Biochemist: Which surface does this nanobody cover? The target is a multi-ubiquitin domain-containing protein from Hyphomicrobiales.

Target: MTNDDKKDGHDKTITIVVNGTPHSVPKNDELTYAEVVTYFDPTYPQHPQTVYSVTYTRGDKPKEGTLSPGGSVKAKDGMDFHVIPTSES

Starting nanobody, numbered sequentially: EVQLVESGGGVVQPGGSLRLSCAASGFTVRLSIMYWYRQAAGIERELIASIILVDNKYYVDSVKGRFTISRDNSENTMYLQMNSLRAEDTGLYYCARLNPSPPGPGDSTADDYIYWGQGTLVTVSS

Predicted starting complex, target first:
């Protein structure tokens, strides 16, 4: 049901921060590990065996945590991700 | 299942323009990280442009200012506008979508991380 989308410009965004850089994402979306890593490293699919440590603060239940490969987290405005490569292929 | 169908390739003179299309099915382009890659003869596929979720875009230096990635969410289609084409732009152009939940890194290849289209050929004759 999408009657609230009647041409009123409803696609709202929020801002997350990845390693200090802000990015706009859809409001009420979930962010996967692969998606968050891609904000840090747009070439991520070219080296798929690199493992990244992904942590965040300013989240919503929990307020802080870790995002593991294959996982996801609910996006919250002002969420602050830190992405660090931990190994390679 | 996920399908990506490229179109719009062709033969064009240097300095010319082409617009490539990637019709997507099995997923929503608005909620996806998507790419254009190209492959010249004898070279591995190279990433040339990305569109990341809302409207964040990335380009490699060799195409910046000449190529524009975009999408039409109502048509579930991604585009690559290619202007000021050069002979070195000749190649097979693939649209691609990031697999948001790839298998674990121990058993993975690059093809496990990306859904690929079949490619559309661009030839810039010089």
């Amino acid at each position: 049901m999408t009657n609230d989308d009647k041409k009123d410009g409803h696609d709202k965004t929020i801002t997350i921060v990845v390693n200090g850089t802000p990015h706009s994402v859809p409001k009420n979306d979930e962010l996967t590990y692969a998606e968050v890593v891609t904000y840090f490293d747009p070439t991520y699919p070219q080296h798929p065996q690199t493992v990244y440590s992904v942590t965040y603060t300013r989240g919503d239940k929990p307020k802080e945590g870790t995002l593991s490969p294959g996982g996801s987290v609910k996006a919250k405005d002002g969420m602050d991700f830190h992405v660090i490569p931990t190994s390679e292929s | 299942e996920v399908q990506l169908v490229e179109s719009g390739g062709g033969v064009v003179q240097p300095g010319g323009s082409l617009r490539l299309s990637c019709a997507a099915s099995g997923f929503t382009v608005r909620l996806s990280i998507m790419y254009w890659y190209r492959q010249a003869a004898g070279i591995e596929r190279e990433l040339i442009a990305s569109i990341i979720l809302v409207d964040n875009k990335y380009y490699v230096d060799s195409v910046k200012g000449r190529f524009t990635i975009s999408r039409d969410n109502s048509e579930n289609t991604m585009y690559l506008q290619m202007n000021s084409l050069r002979a070195e732009d000749t190649g097979l152009y693939y649209c691609a979508r990031l697999n948001p939940s790839p298998p674990g890194p121990g058993d993975s290849t690059a093809d496990d991380y990306i859904y690929w289209g079949q490619g559309t050929l661009v030839t810039v004759s010089s």

Structural biologist: It covers two short helical stretches and their neighbouring strands and loops. All structures and binding effects here are judgments from a prediction model, not measurements.

Biochemist: How does the first trial, I52G with S108L, fare?

Structural biologist: Predicted binding is weaker, so the start remains the incumbent. Originally, I52 in CDR2 rests against target Y39, and S108 in CDR3 makes a backbone hydrogen bond to target Q49. The variant cannot be placed reliably, and neither swap can be singled out.

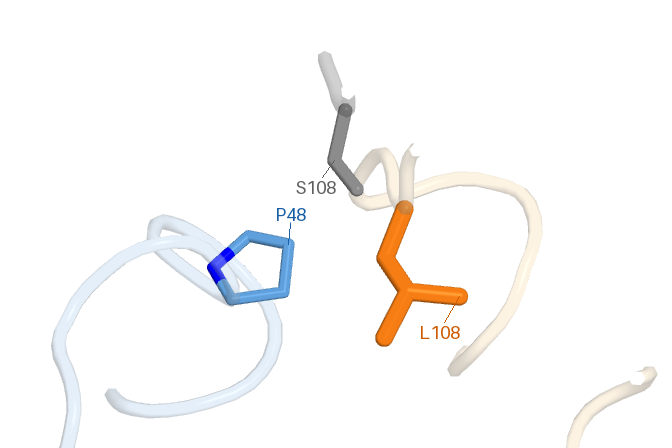
S108L near target P48, with the old side chain gray, the new one orange and the target blue. In every panel, a dashed line is a polar contact in that particular model; the text counts only contacts that most of the models share.

Biochemist: What about I33V with S101Y?

Structural biologist: The pair comes out far ahead in the prediction and becomes the incumbent. In CDR1, V33 keeps isoleucine's contacts with target E35 and T38. In CDR3, S101 has no steady partner, whereas tyrosine reaches target T32, G70 and S72. Binder Y35 and S50 also gain hydrogen bonds to the target backbone. The added aromatic surface plausibly helps, though neither swap is tested alone.

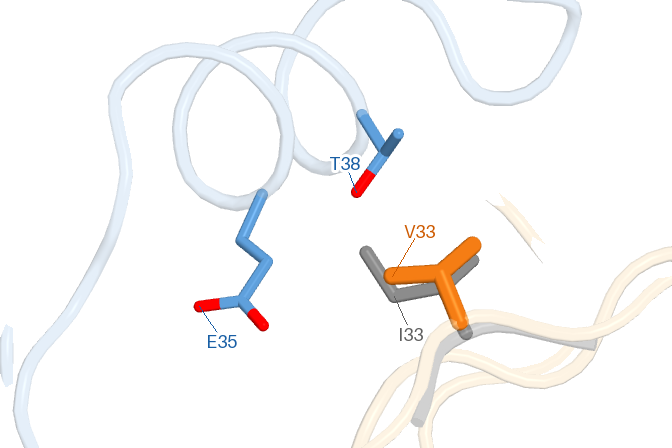
I33V beside target E35 and T38.

Biochemist: And N56A, in CDR2?

Structural biologist: Predicted binding is stronger, and the swap is kept. Alanine gives up a hydrogen bond to target H23 but still touches target Y39. Perhaps that bond does not repay the cost of stripping water from asparagine.

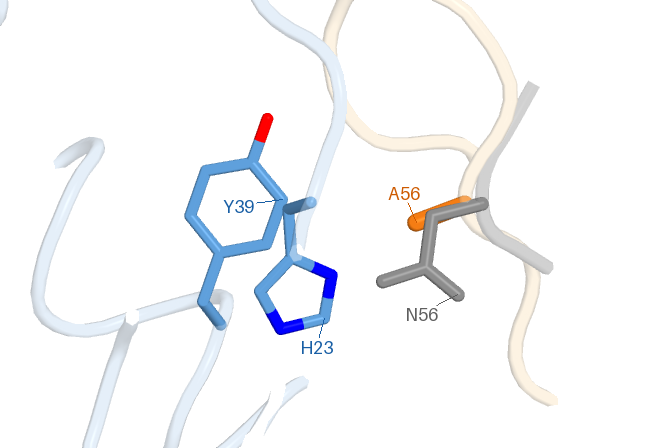
N56A beside target H23 and Y39.

Biochemist: What does L98V do in CDR3?

Structural biologist: It is predicted to be very harmful. Leucine spans target A34, Y44 and P45, while valine reaches only P45, and nearby hydrogen bonds rearrange. Valine seems too short to bridge the two helices.

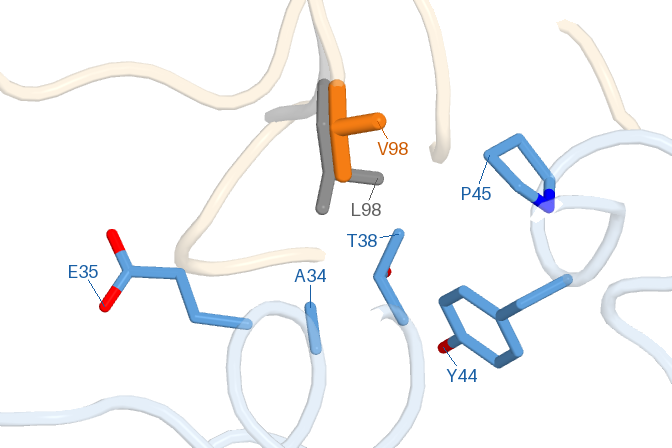
L98V among target A34, Y44 and P45.

Biochemist: How about Y35W with P100N?

Structural biologist: Predicted binding is much weaker. In CDR1, tryptophan touches target P45 and bonds to the backbone of target P42 instead of Y44, while binder S50 loses its bond to P42. In CDR3, asparagine lies against target T32 and E35 without proline's backbone bond to T32. Either swap could be responsible.

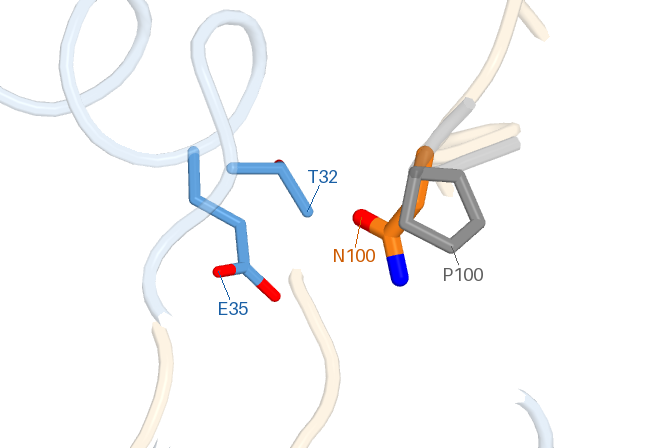
P100N beside target T32 and E35.

Biochemist: And L31T with A56N?

Structural biologist: They come out behind in the prediction. Binder position 31, in CDR1, still meets target P26, and 56 still meets target Y39, so the contacts offer no explanation. Undoing the favorable N56A may contribute.

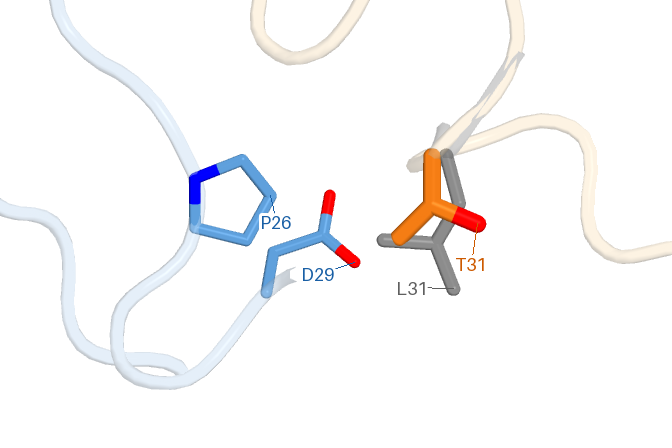
L31T near target P26 and D29.

Biochemist: What if L31Y accompanies P100N?

Structural biologist: That is predicted to be harmful. Tyrosine keeps the contact with target P26, and asparagine hydrogen-bonds to target T32 and touches E35. Binder Y101 loses target S72, as in the other P100N trial, suggesting that proline's rigidity positions its neighbour.

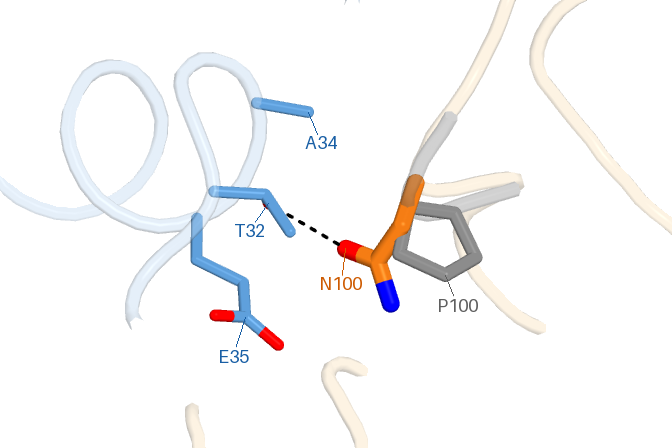
P100N with target T32, A34 and E35.

Biochemist: What happens with L98R?

Structural biologist: It falls far behind in the prediction. Leucine's contacts with target A34, Y44 and P45 give way to an uncertain pose. A long, charged side chain probably suits this nonpolar patch poorly.

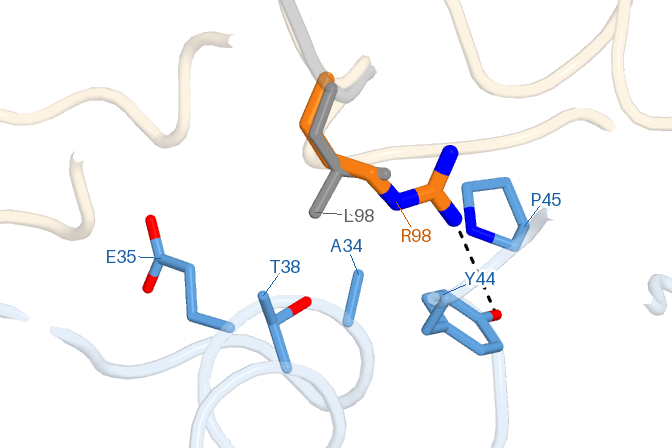
L98R near target A34, Y44 and P45.

Biochemist: And P100Y?

Structural biologist: Predicted binding is much weaker. Tyrosine leans on target E35, the backbone bond to target T32 disappears, and the binder shifts. Binder Y101 again loses target S72, consistent with proline shaping the loop.

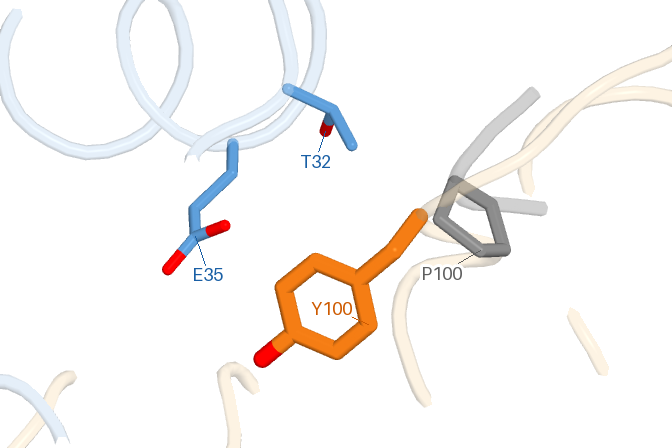
P100Y beside target T32 and E35.

Biochemist: How do Y35T and Y58G fare together?

Structural biologist: They are predicted to be very harmful. Binder Y35 bonds to the backbone of target Y44, and Y58 in CDR2 covers target P42 and T43. Neither replacement holds a steady contact, and the pose moves, perhaps because removing two rings leaves too little support.

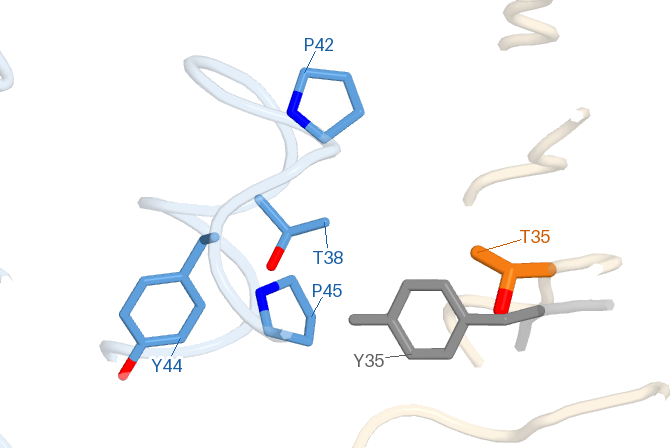
Y35T near target P42, Y44 and P45.

Biochemist: What about Y113R, in CDR3?

Structural biologist: It is predicted to be harmless but no improvement, so the incumbent stays. Arginine retains target P45 and loses Y44. Its aliphatic stem may partly stand in for the ring.

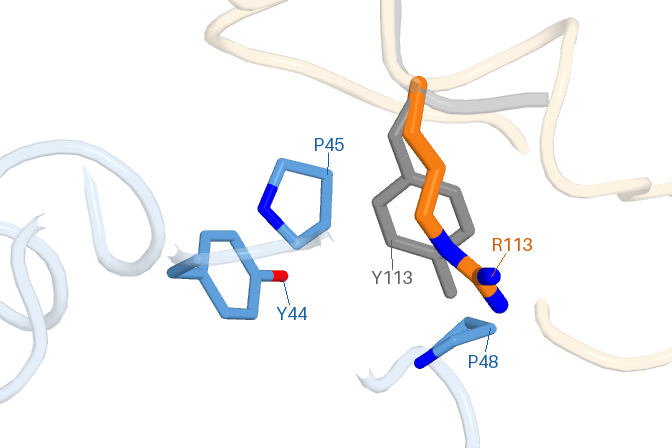
Y113R beside target Y44, P45 and P48.

Biochemist: And S50F, in CDR2?

Structural biologist: It comes out far behind in the prediction. Serine bonds to the backbone of target P42, whereas phenylalanine meets target N19, H82 and I84 in a different pose. The ring probably cannot fit the original interface.

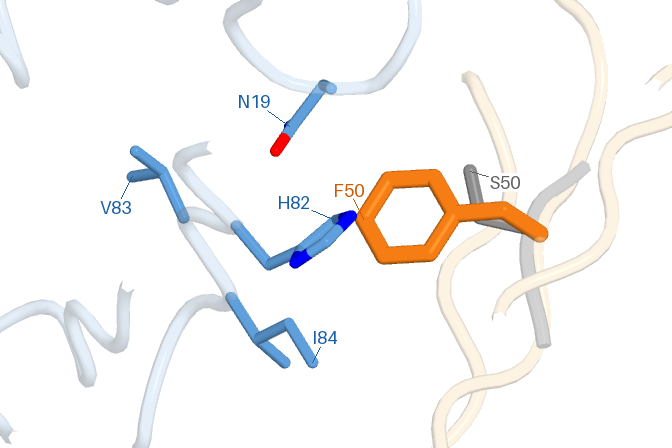
S50F near target N19, H82 and I84, with the old binder laid onto the new pose.

Biochemist: What comes of Y35N with A56I?

Structural biologist: Predicted binding is much weaker. Isoleucine adds target H23 to its Y39 contact, but asparagine finds no lasting partner, and binder positions 35 and 50 both lose their bonds to the target backbone. A small polar residue may leave a gap at 35, though the two effects cannot be separated.

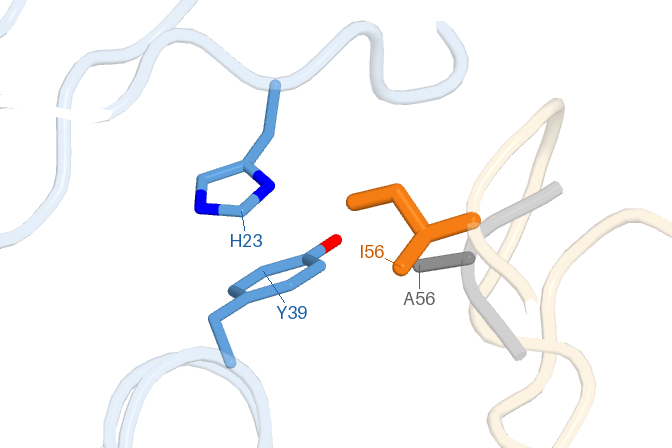
A56I beside target H23 and Y39.

Biochemist: And Y35L with A110L?

Structural biologist: This pair is predicted to be helpful and becomes the incumbent. L35 only grazes target P45, and the same two hydrogen bonds go. However, L110 in CDR3 settles against P45, which alanine merely brushes, and binder Y113 gains target P48. Nonpolar packing may outweigh the lost bonds, but the credit belongs to the pair.

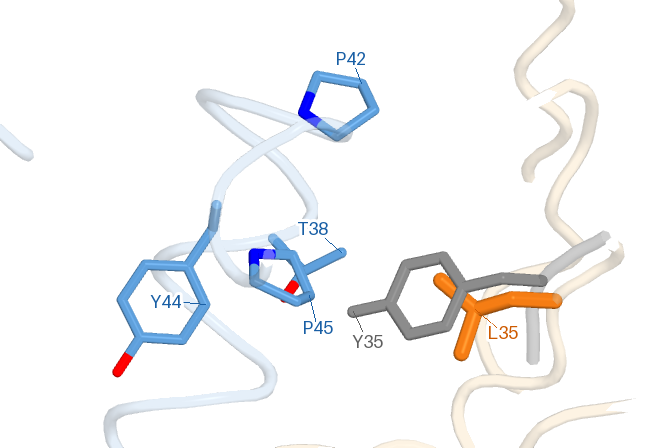
Y35L near target P42, Y44 and P45.

Biochemist: What does S108D do?

Structural biologist: Predicted binding is about unchanged, and the swap is not kept. Serine skims target P48, while aspartate sits against it and makes a backbone bond to target Q49. Extra contacts do not necessarily bring a gain.

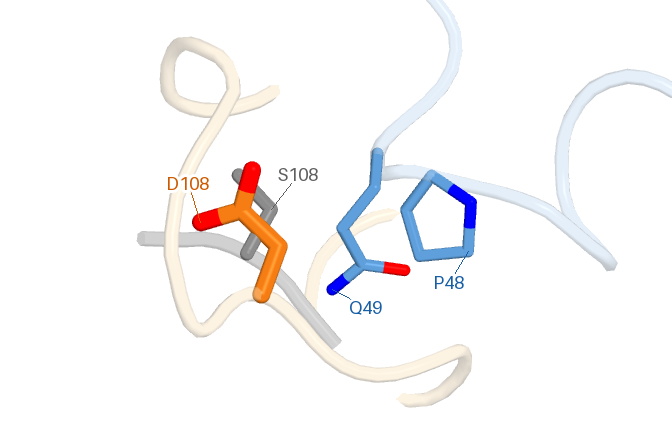
S108D beside target P48 and Q49.

Biochemist: How about L53W with T109L?

Structural biologist: They come out behind in the prediction. In CDR2, tryptophan keeps target Y39 and adds others, including I16, H23 and V25, while binder position 109 loses its faint touch on target P48. Binder V33 and I52 lose target T38, so the larger ring may unsettle its neighbours, although T109L could also matter.

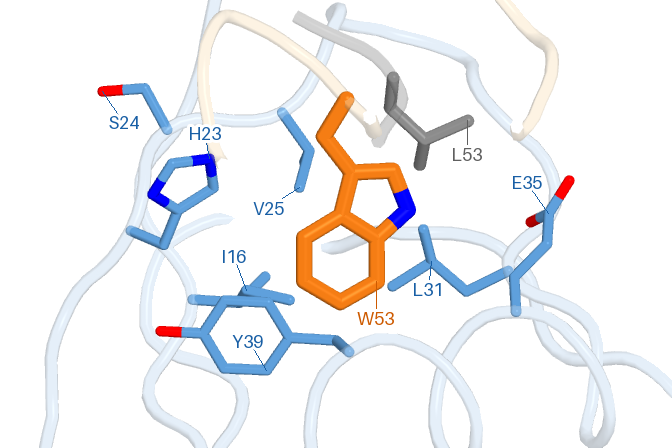
L53W among target I16, H23, V25 and Y39.

Biochemist: And L98Y?

Structural biologist: It is predicted to be very harmful. Leucine fits against target A34 and P45, but tyrosine yields no dependable pose. Together with valine and arginine, this suggests a site selective for both size and nonpolar character.

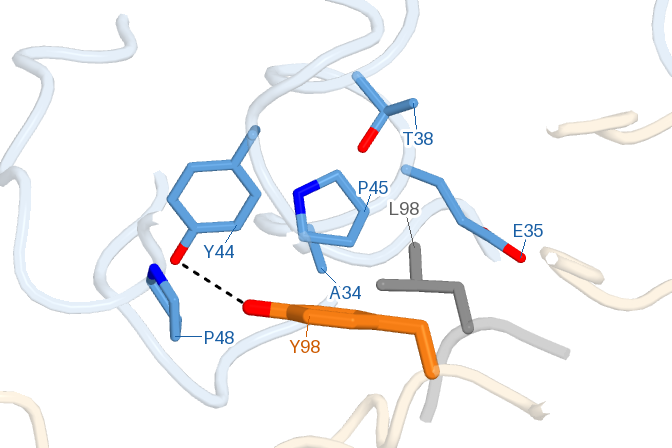
L98Y near target A34, Y44 and P45.

Biochemist: Which design is best overall?

Structural biologist: The one carrying I33V, Y35L, N56A, S101Y and A110L, which has a confidently modelled interface and much stronger predicted binding than the start.

Its sequence: EVQLVESGGGVVQPGGSLRLSCAASGFTVRLSVMLWYRQAAGIERELIASIILVDAKYYVDSVKGRFTISRDNSENTMYLQMNSLRAEDTGLYYCARLNPYPPGPGDSTLDDYIYWGQGTLVTVSS

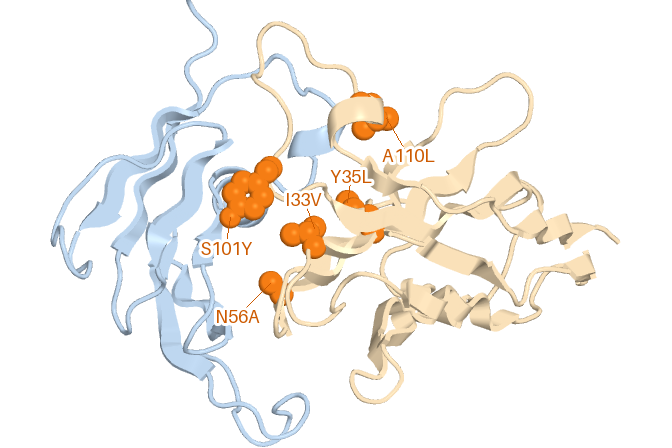
The final complex, target pale blue and binder pale orange, with side chains that differ from the start as orange spheres.

Biochemist: So what does this target want from a binder?

Structural biologist: The predictions favor closely fitted, mostly nonpolar side chains over its helices. Binder L98 bridges target A34 and P45, with binder L110 and I114 also against P45. Binder V33, I52, L53 and a small A56 cover target T38 and Y39, while binder Y58 meets target P42.

Toward the strands, they favor binder L31 and V54 against target P26, and proline at 100 followed by tyrosine at 101 for target T32 and S72. Binder positions 108 and 113 look more forgiving, accepting aspartate and arginine respectively.

They argue against shorter, charged or aromatic replacements for L98, a bulky ring at 50, and giving up P100. Position 35 needs care: leucine is favored in company with L110, whereas the pairs containing tryptophan, threonine or asparagine there all fall far behind.